User: The target is an EthD family reductase, and the binder is a 72-residue minibinder with two helices.

Target sequence: MIKVSFLYANEEGKNFNMDYYTGTHMPMVHQRLDSMGLLRSEIETGVSSADPNAPAPFVAVGNLYFNTTDEVHEGFKTHGRELMGDTANYTDIRPQIQISELV

Starting binder sequence: SREQAIAEEMAELKQLVDLNKMMVAANQRIMRRLQAMGGGAQIKADKRRVQRKIDELRGMIADLNARLEELS

The predicted pose of the binder on its target:
């Protein structure tokens, strides 16, 4: 099982619209990618860091789960421009992206 | 504005470059595992399939970078 993580660093002066991300963007991701092997998604909001006087390192994390890297490839080849283009509607943070294999 | 629209398109393309680079690295990891498994017919077919995916992804990255250059 493959996880694609989008990590939005907590950056001073940057914005993240969680209501749009949860209510509009992630539903659109499912509308495009459910038929292309998207198994499920998760949205995380940052709660804390190890330093009690600092905010969480990431304001938000989005996780997408697929069976294979081929499904990730074909899904984003087909829909990637539209899905990545919607980012401007909820944030000016460039996500850090990680592809992980669940063990 | 035109400047904002350009900046938004560039941000979109940069995310796609990032993702496609991660996909190349993931397929290179798969290739290394296949190479360690020996040379049976199915393994050889899988190696060719994975190499075609790497080549396609590299082409997509090149196209995205060319578009970014046009916008810069």
């Amino acid at each position: 099982m493959i996880k694609v993580s989008f990590l939005y660093a907590n950056e001073e002066g940057k914005n993240f619209n969680m209501d749009y991300y949860t209510g509009t963007h992630m539903p659109m991701v499912h509308q495009r990618l459910d038929s292309m092997g998207l198994l499920r998604s998760e949205i995380e909001t940052g709660v804390s860091s190890a330093d009690p006087n600092a905010p969480a390192p990431f304001v938000a994390v989005g996780n997408l789960y697929f069976n294979t890297t081929d499904e990730v490839h074909e899904g984003f080849k087909t829909h990637g421009r539209e899905l990545m283009g919607d980012t401007a509607n909820y944030t000016d943070i460039r996500p850090q992206i990680q592809i992980s294999e669940l063990v | 504005s035109r400047e904002q629209a350009i900046a938004e398109e560039m941000a979109e393309l940069k995310q796609l470059v990032d993702l496609n680079k991660m996909m190349v690295a993931a397929n290179q990891r798969i290739m290394r595992r296949l190479q360690a498994m020996g040379g049976g017919a199915q393994i050889k077919a899988d190696k060719r399939r994975v190499q075609r995916k790497i080549d396609e992804l590299r082409g997509m990255i090149a196209d995205l970078n060319a578009r970014l250059e046009e916008l810069s």

What does the site look like?

Expert: All structures and binding effects here are computed, not measured. The site has a hydrophobic center, formed by target Val72, Phe76 and Met84 on helices and Ile97 and Ile99 on a strand. Around it lie the target's His73 and its charged Asp70, Glu74, Lys77, Arg81, Arg94 and Glu101. The binder's first helix covers the center, while its second runs past target Asp70 to Lys77. Each design changes the parent, meaning the best binder so far, and is compared with it.

User: Is Leu16Met likely to gain or lose affinity?

Expert: Likely neither; predicted affinity holds, and the parent stays. Either side chain at this first-helix position rests against target Gly80, Arg81 and Met84, so a similarly sized hydrophobic residue seems to serve equally well.

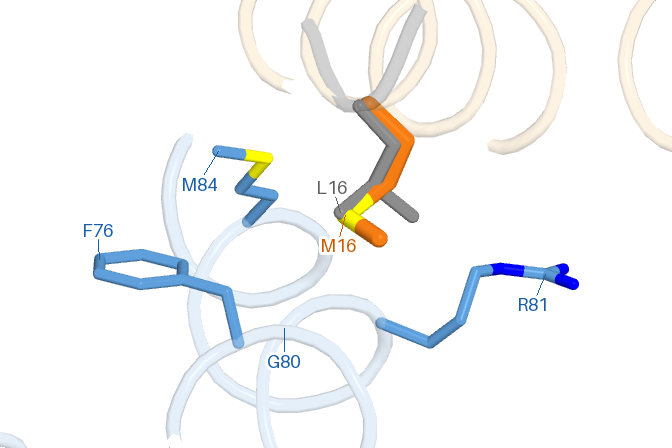
Leu16Met, with the old side chain in gray, the new in orange, and target Phe76, Gly80, Arg81 and Met84 in blue. Throughout, dashed lines are the polar contacts of just the one model drawn; the description keeps to bonds found in a majority of the models.

User: Does Glu12His + Met23Ser hold the target more tightly?

Expert: Seemingly not; its predicted grip loosens greatly. In the parent, Glu12 forms a salt bridge with target Arg81, and Met23 nestles among target Thr69, Val72, His73 and Ile99. The variant cannot be placed reliably, so its contacts are unknown. Small, polar serine may leave that patch uncovered, but either change could be responsible.

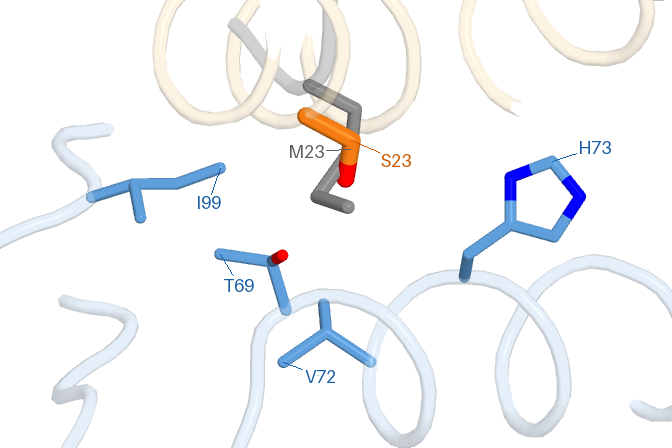
Met23Ser, overlaid on the parent's pose, beside target Thr69, Val72, His73 and Ile99.

User: Is Met23Leu predicted to bind more strongly?

Expert: Yes, it is predicted to bind more strongly, and it becomes the parent. Leucine keeps the contacts with target Val72, His73 and Ile99 but gives up Thr69, and binder Glu56 loses its hydrogen bond to target His73. Those losses do not explain the gain, though the less flexible leucine may settle into place more cheaply.

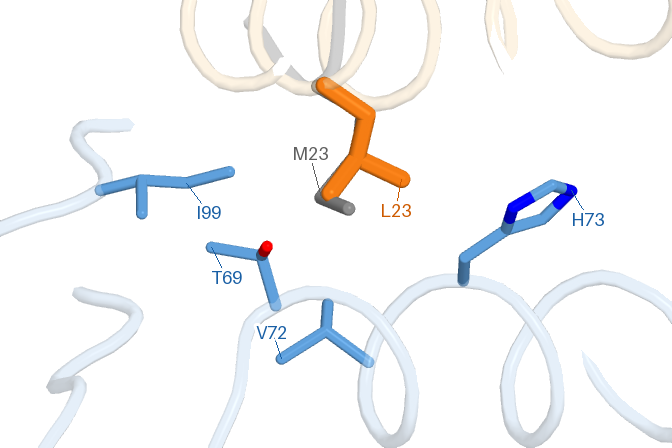
Met23Leu beside target Thr69, Val72, His73 and Ile99.

User: What would you expect Lys14Tyr + Asp18Asn to do to binding?

Expert: I would expect it to weaken binding. Binder Tyr14 still lies against target Arg94, without lysine's like charge. However, binder Asn18 loses aspartate's salt bridge to that arginine and only grazes target Ile97, while binder Gln15 stops packing against target Thr87. The missing charge pair is a plausible cause, though it is not isolated.

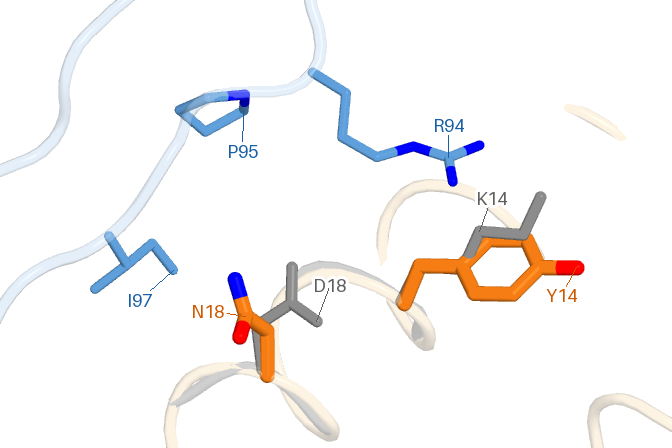
Lys14Tyr + Asp18Asn near target Arg94, Pro95 and Ile97.

User: With Glu9Gln + Arg49Met, would the binder hold on more firmly?

Expert: No, less firmly, by prediction. Binder Glu9 pairs with target Arg81, and binder Arg49, on the second helix, with target Asp70. Neither neutral replacement can keep its salt bridge. Binder Lys53 also loses its bridge to target Glu74, and binder Arg67 comes near the like-charged target Arg81, suggesting poorer charge matching overall.

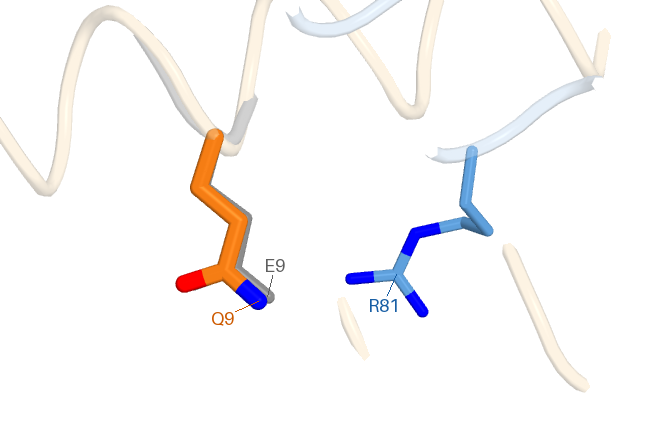
Glu9Gln beside target Arg81.

User: Assess whether Leu13Gln + Met22Leu is likely to gain or lose affinity.

Expert: Likely neither; computed affinity is similar, so the parent stays. Binder Leu22 covers target Ile97, Gln98 and Ile99 just as methionine does. Binder Gln13 only brushes target Arg81, where leucine packs, and binder Glu9 loses its bridge to that arginine. Those two contacts appear dispensable here.

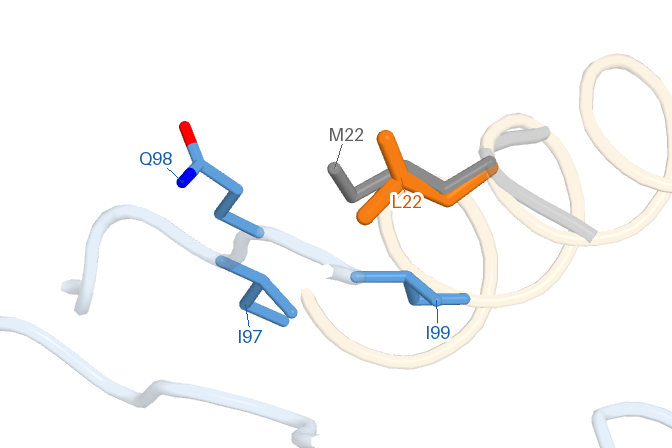
Met22Leu against target Ile97, Gln98 and Ile99.

User: Does Glu56Arg hold on more tightly?

Expert: Seemingly not; its modelled grip is far looser. Glu56, on the binder's second helix, pairs with target Lys77 despite sitting near target Glu74. Arginine finds no lasting contact, and the bridges from binder Arg49 and Lys53 to target Asp70 and Glu74 disappear, although binder Met60 gains contact with target His73. A positive charge here may unsettle this stretch of the interface.

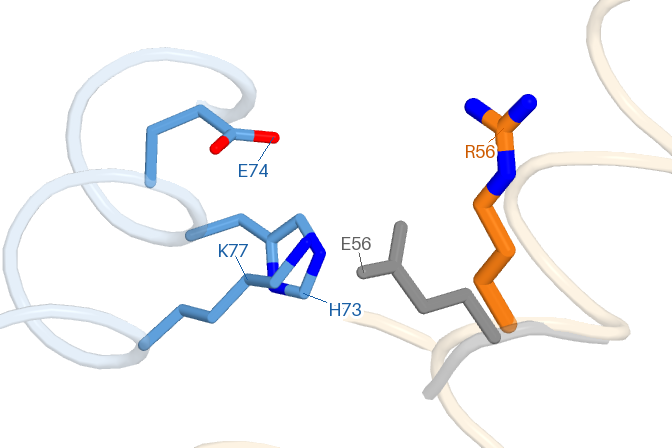
Glu56Arg near target His73, Glu74 and Lys77.

User: Is Leu19Lys predicted to bind more strongly?

Expert: No, it is predicted to bind far more weakly. Binder Leu19 sits at the heart of the site, against target Phe76, Met84, Ile97 and Ile99. No dependable arrangement emerges for the lysine variant, probably because burying a charge among nonpolar side chains strips away its water without supplying a partner.

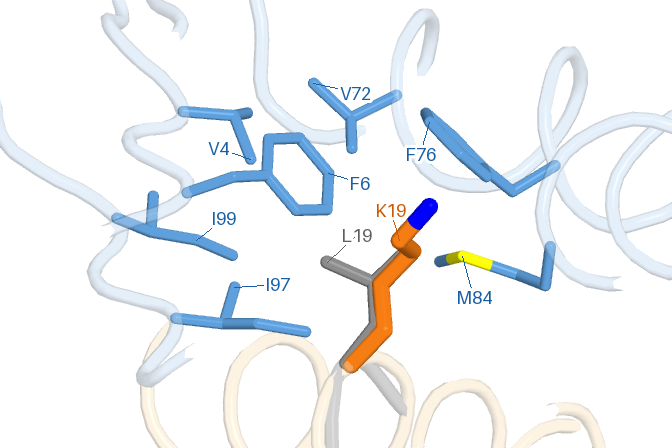
Leu19Lys, overlaid on the parent's pose, with target residues including Phe76, Met84, Ile97 and Ile99.

User: What should Glu12Arg + Gln15Tyr do to binding, if anything?

Expert: It is expected to weaken binding greatly. At binder position 12, a salt bridge with target Arg81 gives way to neighboring positive charges, and binder Leu13 loses contact with that arginine. Binder Tyr15 keeps glutamine's packing with target Met84, Thr87 and Pro95 and adds Arg94, but lacks the hydrogen bond to Thr87. Both changes may contribute.

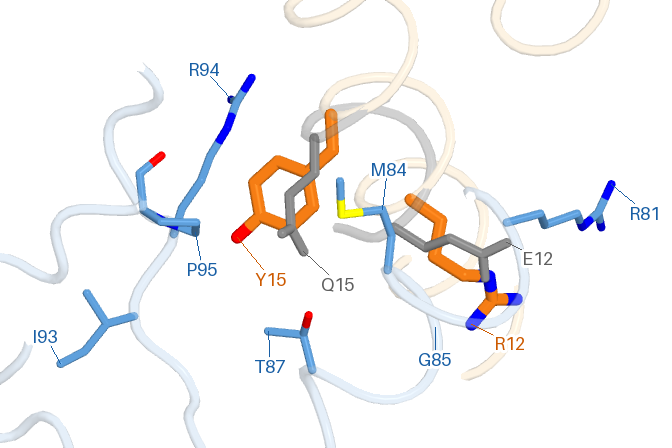
Glu12Arg + Gln15Tyr with target residues including Arg81, Met84, Thr87, Arg94 and Pro95.

User: Would Glu56Lys give a firmer hold?

Expert: No, the predicted hold is less firm. Lysine lies against target His73 and Lys77, but brings a like charge to Lys77 where glutamate forms a salt bridge. Binder Arg49 and Lys53 again lose their bridges. The setback is smaller than with arginine, yet both suggest that this position suits a negative charge.

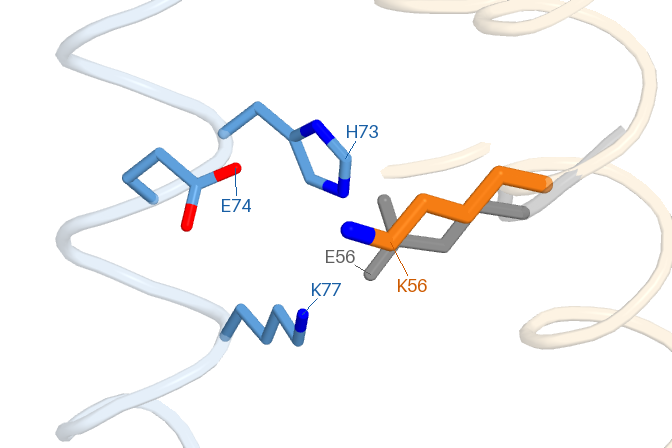
Glu56Lys near target His73, Glu74 and Lys77.

User: Is Glu12Met + Leu64Asp likely to gain or lose affinity?

Expert: It is predicted to gain affinity, and both changes carry forward. Binder Met12 keeps the packing with target Arg81, Met84 and Gly85 but drops the salt bridge. On the second helix, binder Asp64 now pairs with that arginine, whereas Leu64 has no stable contact. Binder Glu9 and Leu13 let go of target Arg81, and binder Glu56 regains its hydrogen bond to target His73. Separating the packing and charge roles may help, but neither change can take sole credit.

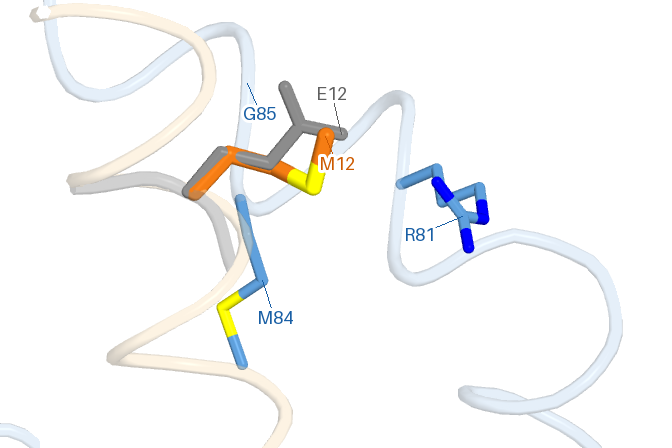
Glu12Met against target Arg81, Met84 and Gly85.

User: Does Glu8Asp + Lys14Leu grip more tightly?

Expert: Seemingly not; the predicted grip stays similar, and the parent is kept. Binder Asp8, though shorter, still reaches target Ala88. Binder Leu14 touches target Arg94 without lysine's like charge, while binder Lys53 loses contact with target His73 and Glu74. These effects may be small or may cancel.

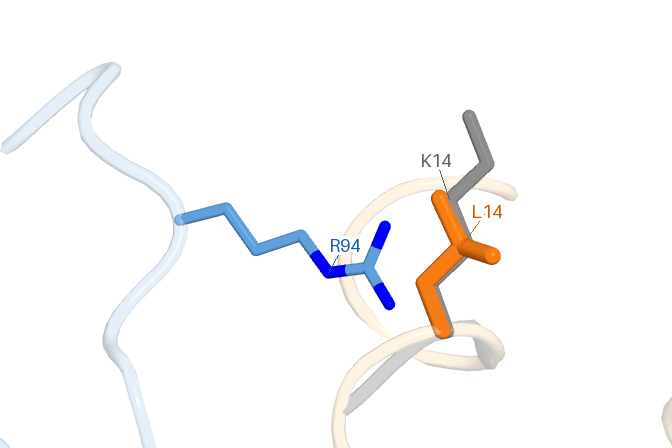
Lys14Leu beside target Arg94.

User: Is Met22Leu + Lys53Asn predicted to bind more strongly?

Expert: Yes, computed binding is stronger, and this design becomes the parent. Binder Leu22 stays on target Ile97 and Ile99 but leaves Gln98. Binder Asn53 trades lysine's salt bridges with target Asp70 and Glu74 for a hydrogen bond to Asp70, still touching target His73. Since Met22Leu makes little difference alongside Leu13Gln, the short, polar asparagine may be what helps, but no design tests it alone.

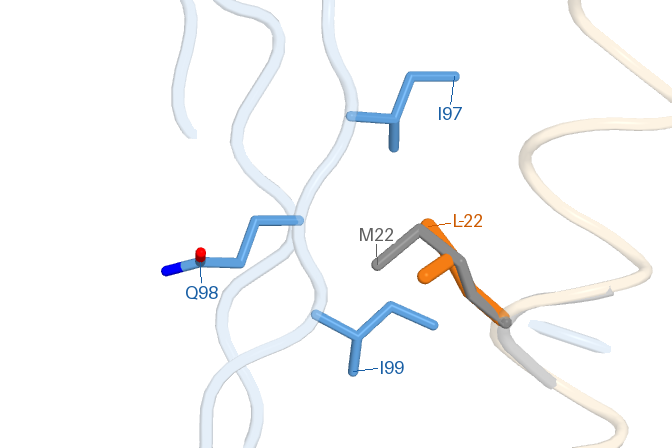
Met22Leu beside target Ile97, Gln98 and Ile99.

User: What would you expect from Leu22Tyr + Asp64Ser?

Expert: I would expect weaker binding. Binder Tyr22 meets target Ile97 and Ile99, as leucine does. Binder Asp64 only skims target Arg81 in this parent, and serine makes no consistent contact. The contacts explain little; the ring may fit less well, or the negative charge may matter at a distance.

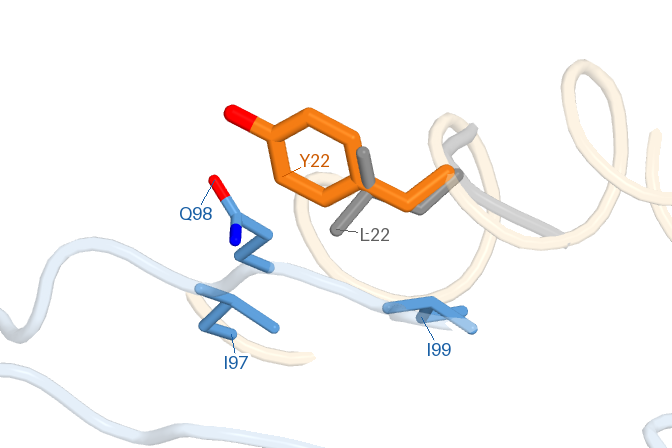
Leu22Tyr beside target Ile97, Gln98 and Ile99.

User: With Leu16Asp + Arg49Glu, would the binder hold on more firmly?

Expert: No, less firmly, as modelled. Binder Asp16 gains a salt bridge with target Arg81 but gives up leucine's packing against Gly80, Arg81 and Met84. Binder Glu49 faces target Asp70 with a like charge where arginine pairs with it. Binder Arg33 also loses its bridge to target Glu101, and binder Glu56 its packing with target His73. The new charge pair apparently cannot repay these losses.

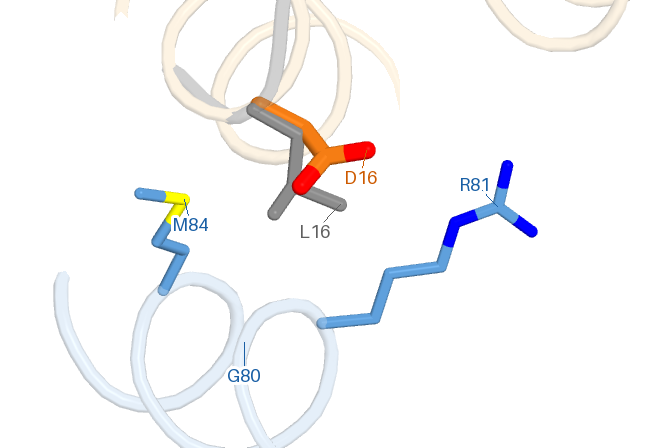
Leu16Asp near target Gly80, Arg81 and Met84.

User: Assess whether Met12Arg + Asp18Leu is likely to gain or lose affinity.

Expert: It is predicted to lose a great deal of affinity. Binder Arg12 keeps methionine's contacts with target Met84 and Gly85 but leaves Arg81. Binder Leu18 touches target Ile97 instead of pairing with Arg94. Binder Leu19 loses target Met84 and Ile99, and new contacts appear at target Thr69 and Asp70. Both changes make the binder more positive near target arginines, which may shift the first helix off the center.

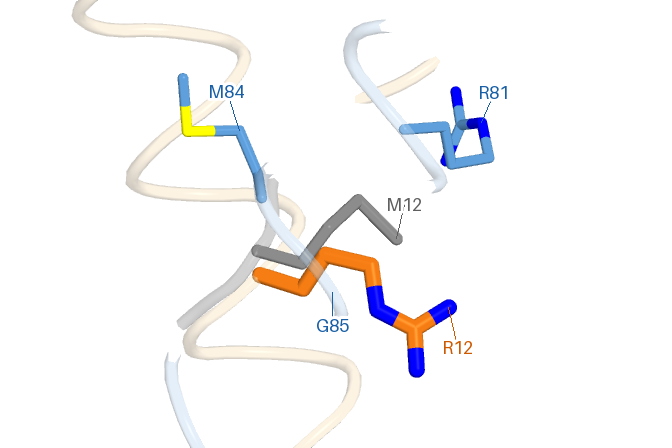
Met12Arg near target Arg81, Met84 and Gly85.

User: Does Lys14Leu + Lys44Ala hold the target more tightly?

Expert: Seemingly not; the computed grip is about the same, and the parent stays. Binder Leu14 again rests against target Arg94, and removing the like charge brings no evident benefit. Binder position 44, on the second helix, has no regular contact with the target before or after.

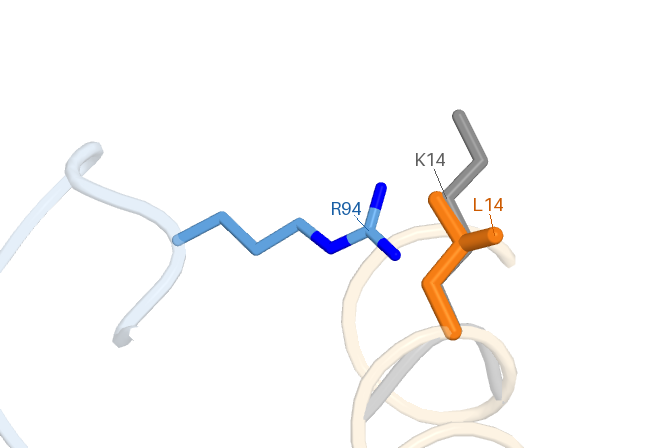
Lys14Leu next to target Arg94.

User: Is Lys14Arg + Ile43Val predicted to bind more strongly?

Expert: No, predicted binding is comparable, so neither change is kept. Binder Arg14 reproduces lysine's packing and like charge beside target Arg94. Neither isoleucine nor valine at binder position 43 engages the target steadily.

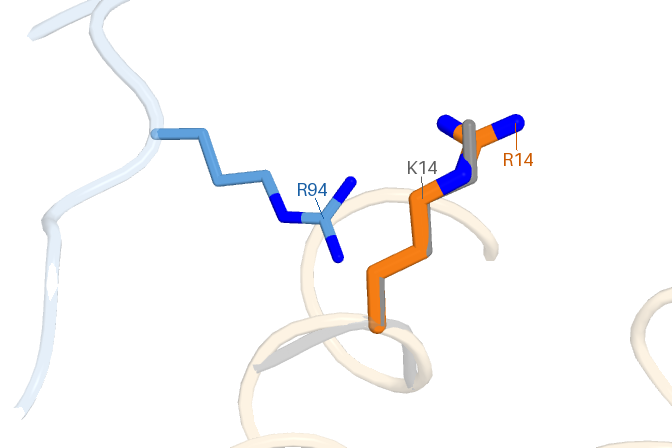
Lys14Arg next to target Arg94.

User: What would you expect Lys14Gln + Leu57His to do to binding?

Expert: I would expect it to weaken binding. Binder Gln14 stays against target Arg94 without the like charge. Binder His57 keeps leucine's contact with target His73 and adds a hydrogen bond, so the contacts do not account for the decline. Position 14 seems tolerant, which points tentatively to His57, whose polar ring may cost more to bury than the bond returns.

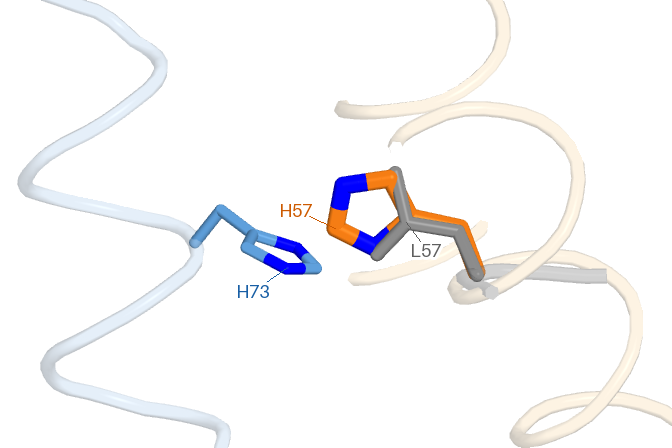
Leu57His beside target His73.

User: Which design is best overall?

Expert: The one carrying Glu12Met + Met22Leu + Met23Leu + Lys53Asn + Leu64Asp. It is predicted to bind far better than the start, and its interface is modelled with confidence.

Its sequence: SREQAIAEEMAMLKQLVDLNKLLVAANQRIMRRLQAMGGGAQIKADKRRVQRNIDELRGMIADDNARLEELS

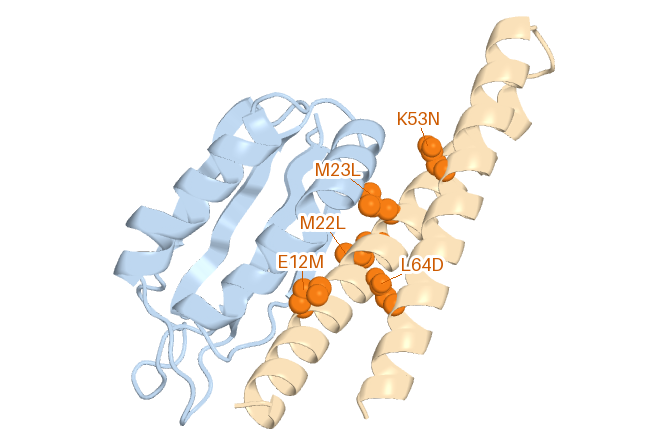
The whole final complex, with the target in pale blue, the binder in pale orange, and side chains that differ from the start as orange spheres.

User: What does this target want from a binder?

Expert: The predictions favor a hydrophobic stripe along the binder's first helix. Leu19 takes the center, on target Phe76, Met84, Ile97 and Ile99. Binder Leu22 and Leu23 extend the cover along the target strand and to Val72, while binder Met12 and either leucine or methionine at 16 lie over target Arg81 and Met84.

Around that stripe, they favor matched polar partners: binder Gln15 with target Thr87, binder Asp18 with target Arg94, binder Arg49 and Asn53 with target Asp70, and binder Glu56 with target Lys77. The best design also places Asp64 near target Arg81 and Leu57 against target His73. Binder position 14 accepts lysine, arginine or leucine.

They chiefly disfavor lysine at binder position 19 and a positive charge at 56. Paired changes give less certain warnings against arginine at 12, small polar residues at 16 or 23, histidine at 57, and giving up the charges at 18 and 49.